# Designing a minibinder against RayT

The target was the REP element-mobilizing transposase RayT from Dyadobacter.

Target sequence: MANTYTQLYIHIVFSVKGRESLISKAWKNDLYAYIGGIILNHRSKPLAINGMPDHIHILVGYSPSTPLPTLVEEIKTSSNKWIKEHFNVVNFNWQKGYGAFSYSRSSLDKLIRYIANQEKHHRKKTFREEYLQMLRDFEVEYKNEYLFDFQEIFAWS

Starting binder sequence: MSRWVELKLQILLFQFELGIKSSDINITLEQLDKEQRERILELMKERGKDKYIEKYKKAVEEME

Co-folded model of the target and the binder:
């Protein structure tokens, strides 16, 4: 839209289904690159992508030309198929649901550093602790039965 | 060329457009090896991204 101007920075977070779906160090970068391509195809800008075996963080300069739930669904559906086909992880699945949090431009430098440092961050903290803190920081109400089924992952294997 | 290098190039270009500080761009560069960082410089030249080349070189030097 030539007369539309946006600055929408969305931090998207979601998790694998279980231990059979843990992301491997050997192919994590290929997965992140594949997801980056999907984001670009939806006129959005990948600004950071990183994670751990049990979850992924995506920072996107979000284009409202694609509804956010549609973008997340395309990321999950296409990457699931890609993983199964290219790495023979036949039982790979993402869990239902995702977190999405908006940020101002002034917050991006710290967020990019945080996303890049996932390995260091999770040496002593689980994804559950991280995700609940994010929900609390953004004052998002939640019900325990609708949270992810969390794994306890502290390192890449 | 790997998809990983292409992703990192796109991320870096968007970070440059946003004016992300060199010290925070260095974090992105740490995920690349030396050969990949050199390949990104070559790609920036080929694609006419000249206005970011000096900032990119400075970020690589500060990282090292």
């Amino acid at each position: 839209m030539a007369n539309t101007y946006t600055q929408l920075y969305i931090h998207i977070v979601f998790s694998v289904k279980g231990r059979e779906s843990l992301i491997s160090k050997a192919w994590k970068n290929d997965l992140y690159a594949y997801i980056g391509g999907i984001i670009l195809n939806h006129r959005s800008k990948p600004l950071a992508i990183n994670g751990m075996p049990d979850h992924i963080h995506i920072l996107v300069g979000y284009s409202p030309s694609t509804p956010l739930p549609t973008l997340v669904e395309e990321i999950k559906t296409s990457s699931n198929k890609w993983i199964k086909e290219h790495f023979n992880v036949v039982n790979f699945n993402w869990q239902k649901g995702y977190g999405a949090f908006s940020y101002s431009r002034s917050s991006l430098d710290k967020l990019i550093r945080y996303i890049a440092n996932q390995e260091k961050h999770h040496r002593k903290k689980t994804f559950r602790e991280e995700y609940l803190q994010m929900l609390r920081d953004f004052e998002v109400e939640y019900k325990n039965e609708y949270l992810f089924d969390f794994q306890e992952i502290f390192a890449w294997s | 060329m790997s998809r990983w290098v292409e992703l990192k190039l796109q991320i870096l270009l968007f970070q440059f457009e946003l004016g992300i500080k060199s010290s925070d761009i260095n974090i992105t560069l740490e995920q690349l090896d030396k050969e990949q960082r050199e390949r990104i410089l070559e790609l920036m030249k080929e694609r006419g991204k000249d206005k970011y080349i000096e900032k990119y070189k400075k970020a690589v030097e500060e990282m090292e």

All structures and outcomes here were computed rather than measured, with each effect resting on a model's rating of the predicted interface.

## The first helix and the loop

The first trial put valine in place of the binder's Arg3 and alanine in place of its Ile11. Predicted affinity was far lower, and the starting design remained the parent, the base for further mutations. Arg3 had only grazed the target, whereas Ile11 had packed against target Pro46 and Leu47. Losing that hydrophobic bulk was the likelier cause, but the mutations came together and the variant could not be reliably placed on the target.

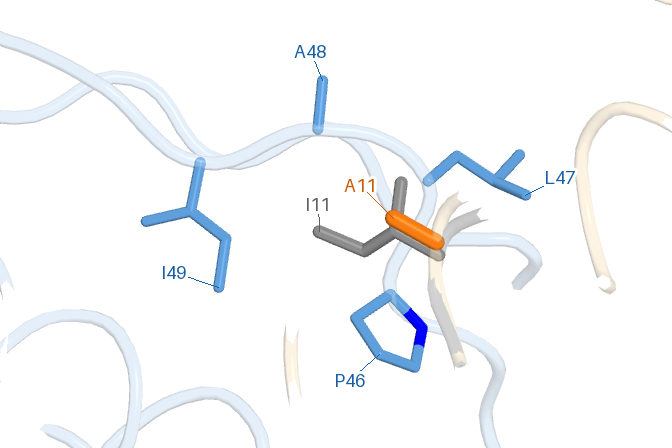
Alanine in place of Ile11, overlaid on the parent's pose near target Pro46, Leu47, Ala48 and Ile49, with the old side chain gray, the new one orange and target residues blue. These views use one predicted model apiece and draw its polar contacts as dashes; the description keeps to bonds found in a majority of the models.

With glutamine in place of Glu17 and tryptophan in place of Ile20, the binder was predicted to bind far more weakly. Neutralizing position 17 removed a salt bridge to target Lys45. The tryptophan, in the loop, added contact with target Leu108, but binder Gln15 lost its hydrogen bond to the backbone of target Leu47, suggesting that the bulky ring disturbed the fit. Either mutation could have been responsible.

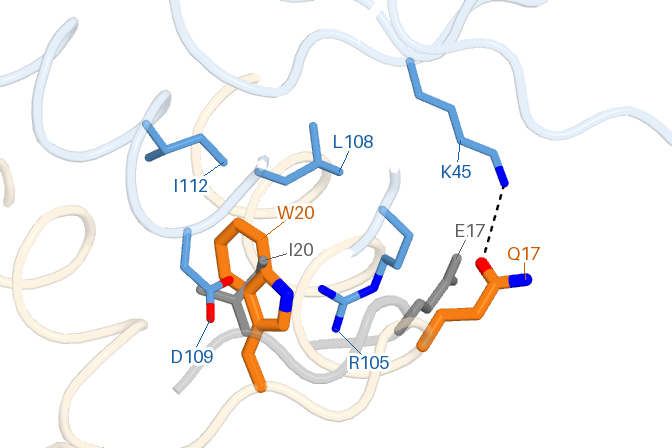
Tryptophan at 20 and glutamine at 17, with target Lys45, Arg105, Leu108, Asp109 and Ile112.

## Around the target's Asp109

Proline in place of Arg3, with alanine in place of Asp24, sent computed binding sharply up, and this variant became the parent. Asp24, in the second helix, had formed a salt bridge with target Arg113 but also sat close to the like charge of target Asp109. Alanine packed against that aspartate and target Ile112, while binder Ser23 gained a hydrogen bond to Arg113. Relief of repulsion was a plausible explanation, though the proline, which hardly met the target, may have contributed.

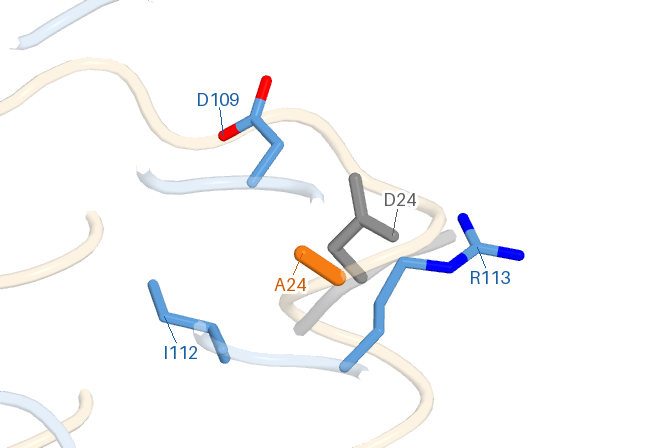
Alanine in place of Asp24, with target Asp109, Ile112 and Arg113.

Arginine in place of Ile20 and proline in place of Ile27 were together expected to reduce affinity greatly. The arginine formed a salt bridge with target Asp109, but approached the positive target Arg105 and gave up packing on target Leu108 and Ile112. Binder Lys21 also lost its backbone hydrogen bond to Asp109. The proline lost contact with target Ala116 and may have distorted the second helix.

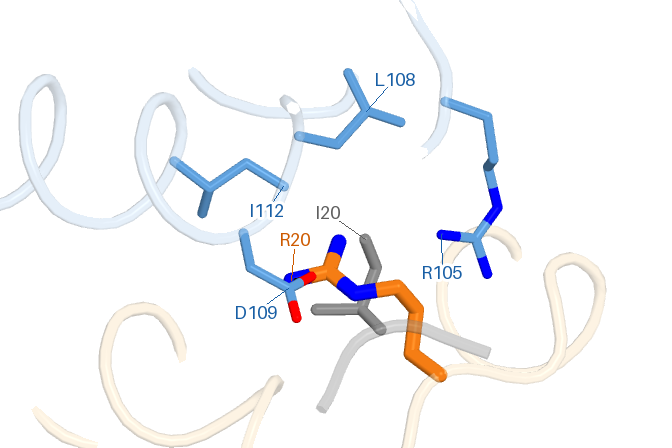
Arginine in place of Ile20, with target Arg105, Leu108, Asp109 and Ile112.

## Along both contacting helices

Asparagine in place of Phe14 left predicted affinity about the same, and the parent was kept. The ring had lain against target Leu40, Lys45 and Pro46. Asparagine still touched Lys45 and hydrogen-bonded to the backbone of Pro46, perhaps offsetting the lost packing.

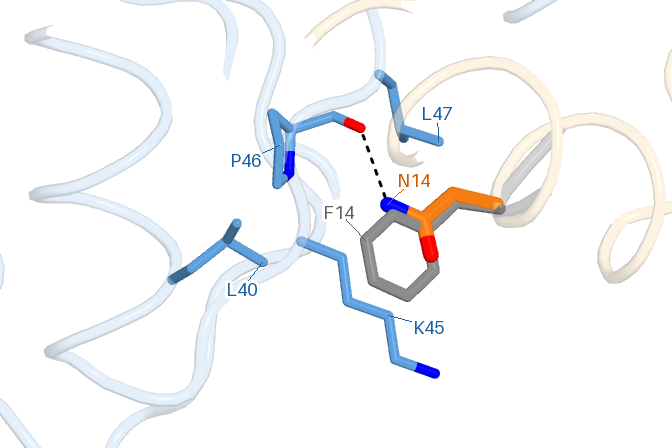
Asparagine in place of Phe14, with target Leu40, Lys45, Pro46 and Leu47.

Tyrosines in place of both Ser23 and Ala24 made a design far inferior by the score. Position 23 lost its hydrogen bond to target Arg113, and position 24 left target Ile112, touching the target's Asp109, Lys110 and Arg113 instead. Two large rings may have been too much for this charged surface.

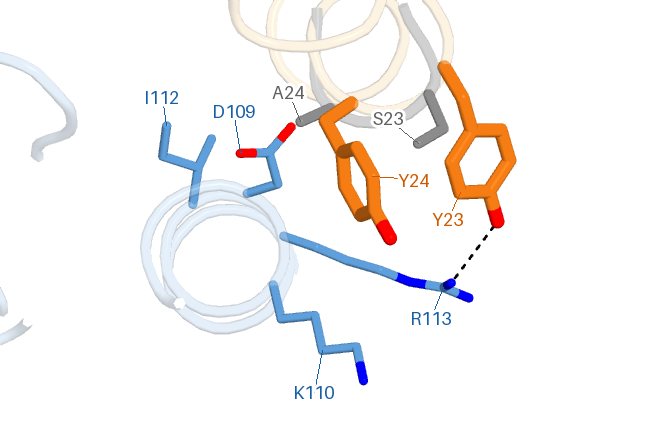
Tyrosines at 23 and 24, with target Asp109, Lys110, Ile112 and Arg113.

The next trial combined tyrosine in place of Trp4 with aspartate in place of Ser23. It was predicted to bind more tightly and became the parent. The contacts offered little explanation: the tyrosine kept target Asn29 but lost target Tyr32, and the aspartate only brushed target Arg113, although their charges were complementary. Binder Phe14 did regain contact with target Leu47. Neither mutation could be credited alone.

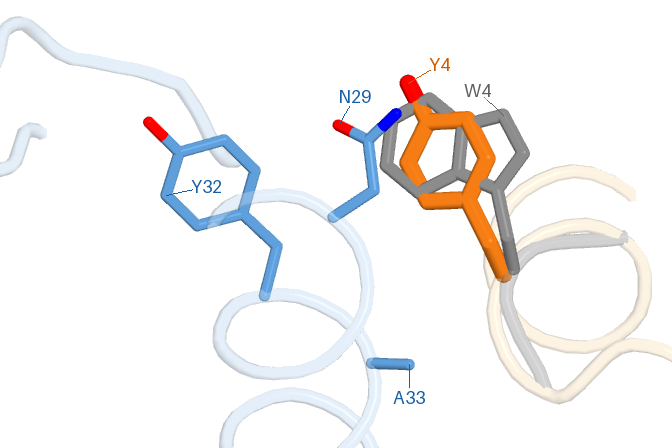
Tyrosine in place of Trp4, with target Asn29, Tyr32 and Ala33.

Computed binding held steady with histidine in place of Phe14, and the mutation was not adopted. The smaller ring kept target Lys45 and Pro46 while losing Leu40 and Leu47. Binder Gln10 picked up Leu40, possibly compensating.

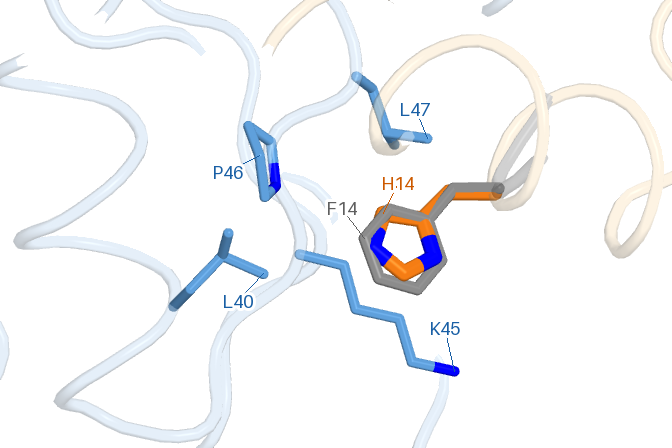
Histidine in place of Phe14, with target Leu40, Lys45, Pro46 and Leu47.

Asparagine in place of Gln31 was expected to reduce affinity. Glutamine had reached from the second helix to target Ala116, whereas asparagine, one methylene shorter, made no lasting contact. Since both carry an amide, reach probably made the difference.

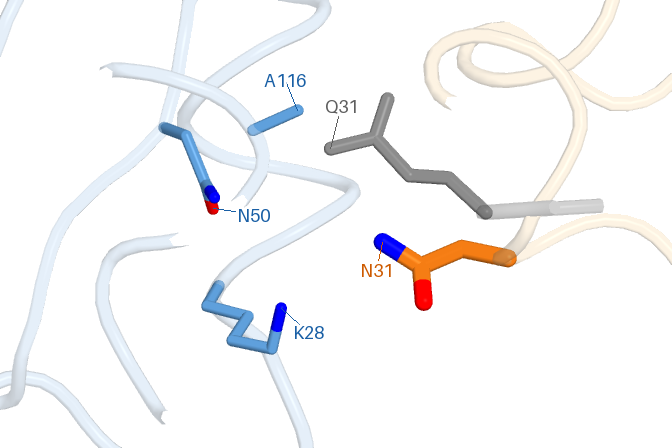
Asparagine in place of Gln31, with target Lys28, Asn50 and Ala116.

With tyrosine in place of Ile11, predicted affinity was much lower. Tyrosine kept target Pro46 and Leu47, added Ala48 and hydrogen-bonded to the backbone of target Ile49. Elsewhere, however, binder Leu7 lost Ile49, binder Gly19 lost its backbone hydrogen bond to target Arg105, and binder Ala24 left target Asp109. The larger ring seemed to gain local contacts by shifting the rest of the binder.

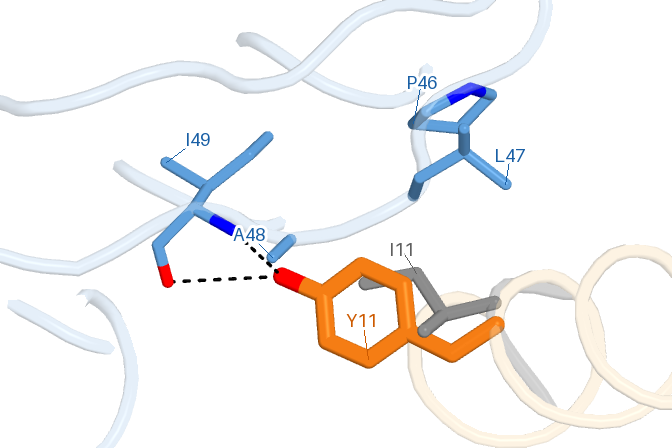
Tyrosine in place of Ile11, with target Pro46, Leu47, Ala48 and Ile49.

Alanine in place of Ile27 was expected to enhance affinity, and it was carried forward in a new parent. Isoleucine had touched target Arg113 and Ala116, while alanine touched only Arg113. That loss did not explain the gain. Alanine favors helices more than branched isoleucine does, and it may also have let the second helix settle more easily against the target.

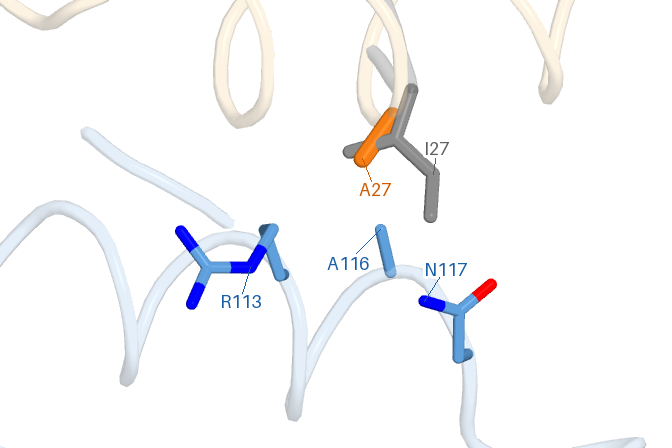
Alanine in place of Ile27, with target Arg113, Ala116 and Asn117.

Histidine in place of Phe14, tried on this new parent, made no real difference by the score. It again kept target Lys45 and Pro46 and released Leu40 and Leu47, suggesting that the latter contacts were dispensable at this position. The parent kept phenylalanine.

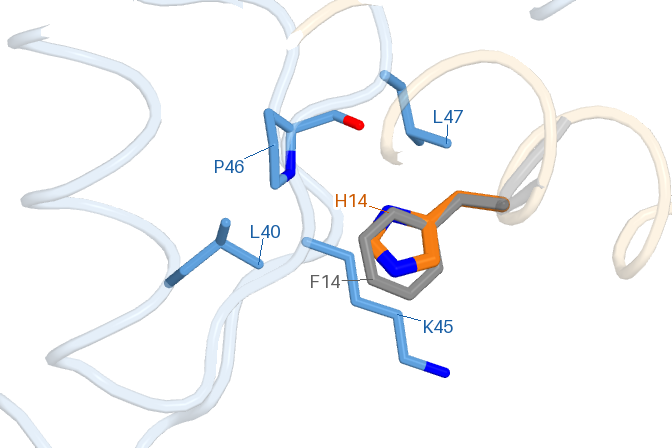
Histidine at position 14, with target Lys45 and Pro46 and the nearby Leu40 and Leu47.

## The margins of the interface and beyond

Pairing phenylalanine in place of Leu9 with histidine in place of Phe14 left computed binding essentially level, so neither was retained. Position 9, in the first helix, had no consistent target contact with either side chain, and the histidine packed as before.

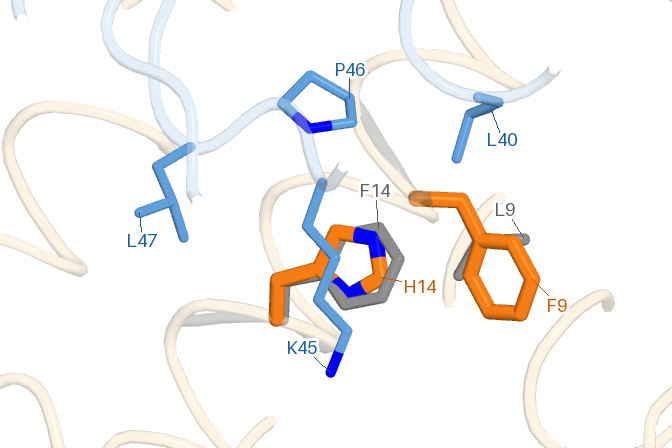
Phenylalanine at 9 and histidine at 14, with target Leu40, Lys45, Pro46 and Leu47.

A variant with alanine in place of Asp23 and lysine in place of Gln31 was predicted to bind more weakly. In the current parent, Asp23 formed a salt bridge with target Arg113, which alanine could not make. Lysine traded packing on target Ala116 for a salt bridge to target Glu119, and binder Glu17 lost its bridge to target Lys45. The new ion pair apparently did not repay these losses.

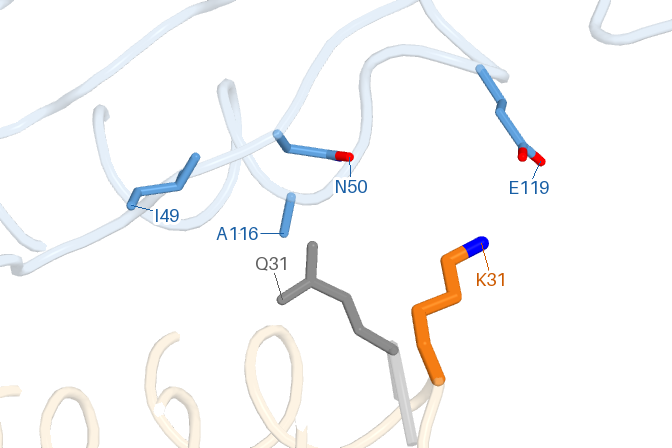
Lysine in place of Gln31, with target Ile49, Asn50, Ala116 and Glu119.

Glutamine in place of Glu42 left predicted affinity practically unchanged, and the parent stayed. This third-helix position made no sustained target contact before or after, consistent with its charge mattering little.

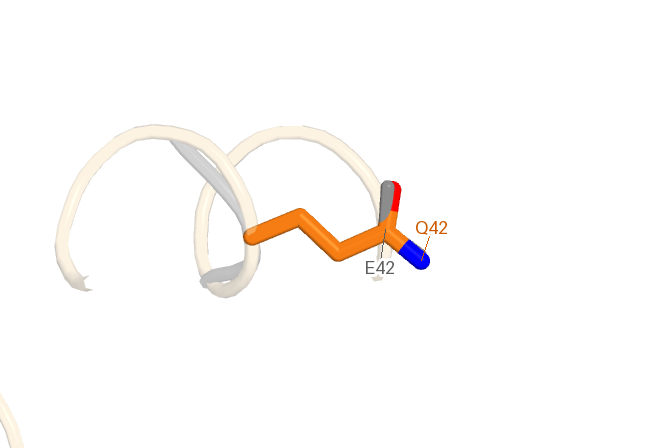
Glutamine in place of Glu42, with no target residue near enough to be drawn.

## Hydrophobic packing and charge pairing

Computed binding went down steeply with phenylalanine in place of Leu7 and proline in place of Leu18. The phenylalanine kept target Tyr32, Ala33 and Ile49 but exchanged Pro46 for Gly36. The proline preserved a backbone hydrogen bond to target Arg105 but lost leucine's packing on target Tyr9 and Leu47, and binder Phe14 also left Leu47. Lost packing and a disturbed end of the first helix were plausible causes, though neither mutation was tested alone.

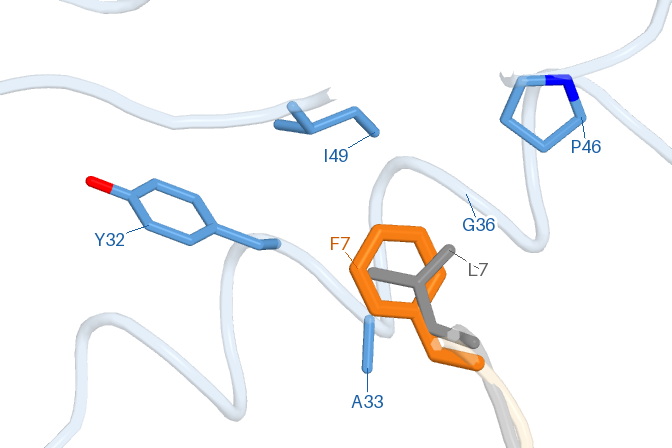
Phenylalanine in place of Leu7, with target Tyr32, Ala33, Gly36, Pro46 and Ile49.

Glutamate in place of Asp23 was about equal to the parent by the score and was not kept. It lost some packing but preserved the salt bridge to target Arg113, suggesting that either acid could serve.

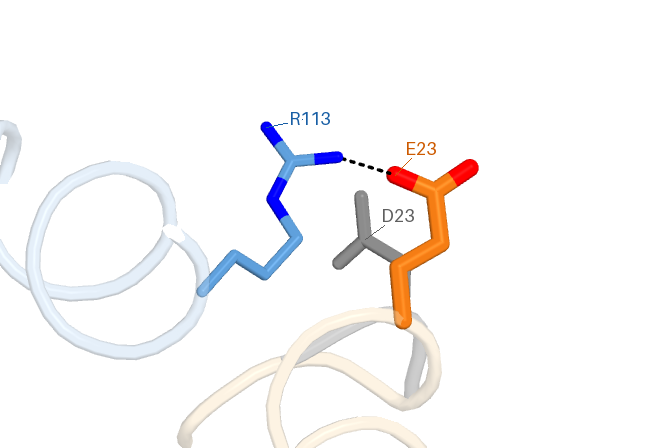
Glutamate in place of Asp23, with target Arg113.

## What RayT wants from a binder

The best design carried Pro3, Tyr4, Asp23, Ala24 and Ala27. It had a confidently modelled interface and was predicted to bind far more tightly than the starting design.

Final sequence: MSPYVELKLQILLFQFELGIKSDAINATLEQLDKEQRERILELMKERGKDKYIEKYKKAVEEME

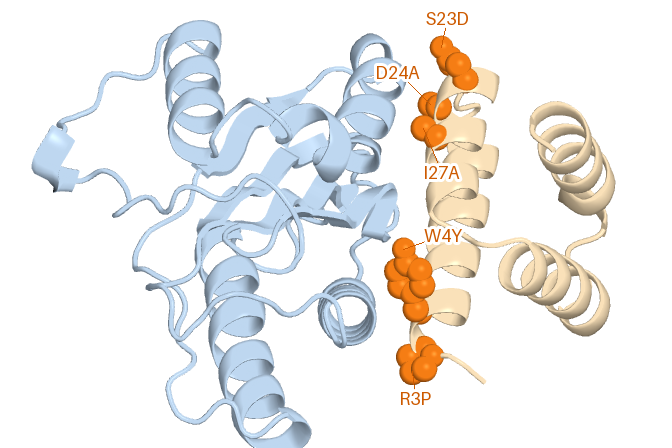
The final complex, with the target pale blue, the binder pale orange and side chains that differ from the start as orange spheres.

The predictions favored medium-sized aliphatic side chains at the center of the interface: binder Leu7, Ile11 and Leu18 along the target's Tyr32, Pro46, Leu47 and Tyr9, and binder Ile20 against target Leu108 and Ile112. Only position 11 was tested alone. Hydrogen bonds from binder Gln15 and the backbone of residues 18, 19 and 21 accompanied this packing, as did the salt bridge from binder Glu17 to target Lys45.

On the second helix, the predictions favored an acid at 23 facing target Arg113, alanines at 24 and 27, and glutamine at 31 to reach target Ala116. Position 14 tolerated asparagine or histidine, and positions 9 and 42 seemed to matter little.

They argued against a large ring at 11 and a shorter amide at 31. Less certainly, because the mutations came in pairs, they disfavored alanine at 11, tryptophan or arginine at 20, tyrosines at 23 and 24, proline at 18 or 27, and a negative charge at 24 beside target Asp109.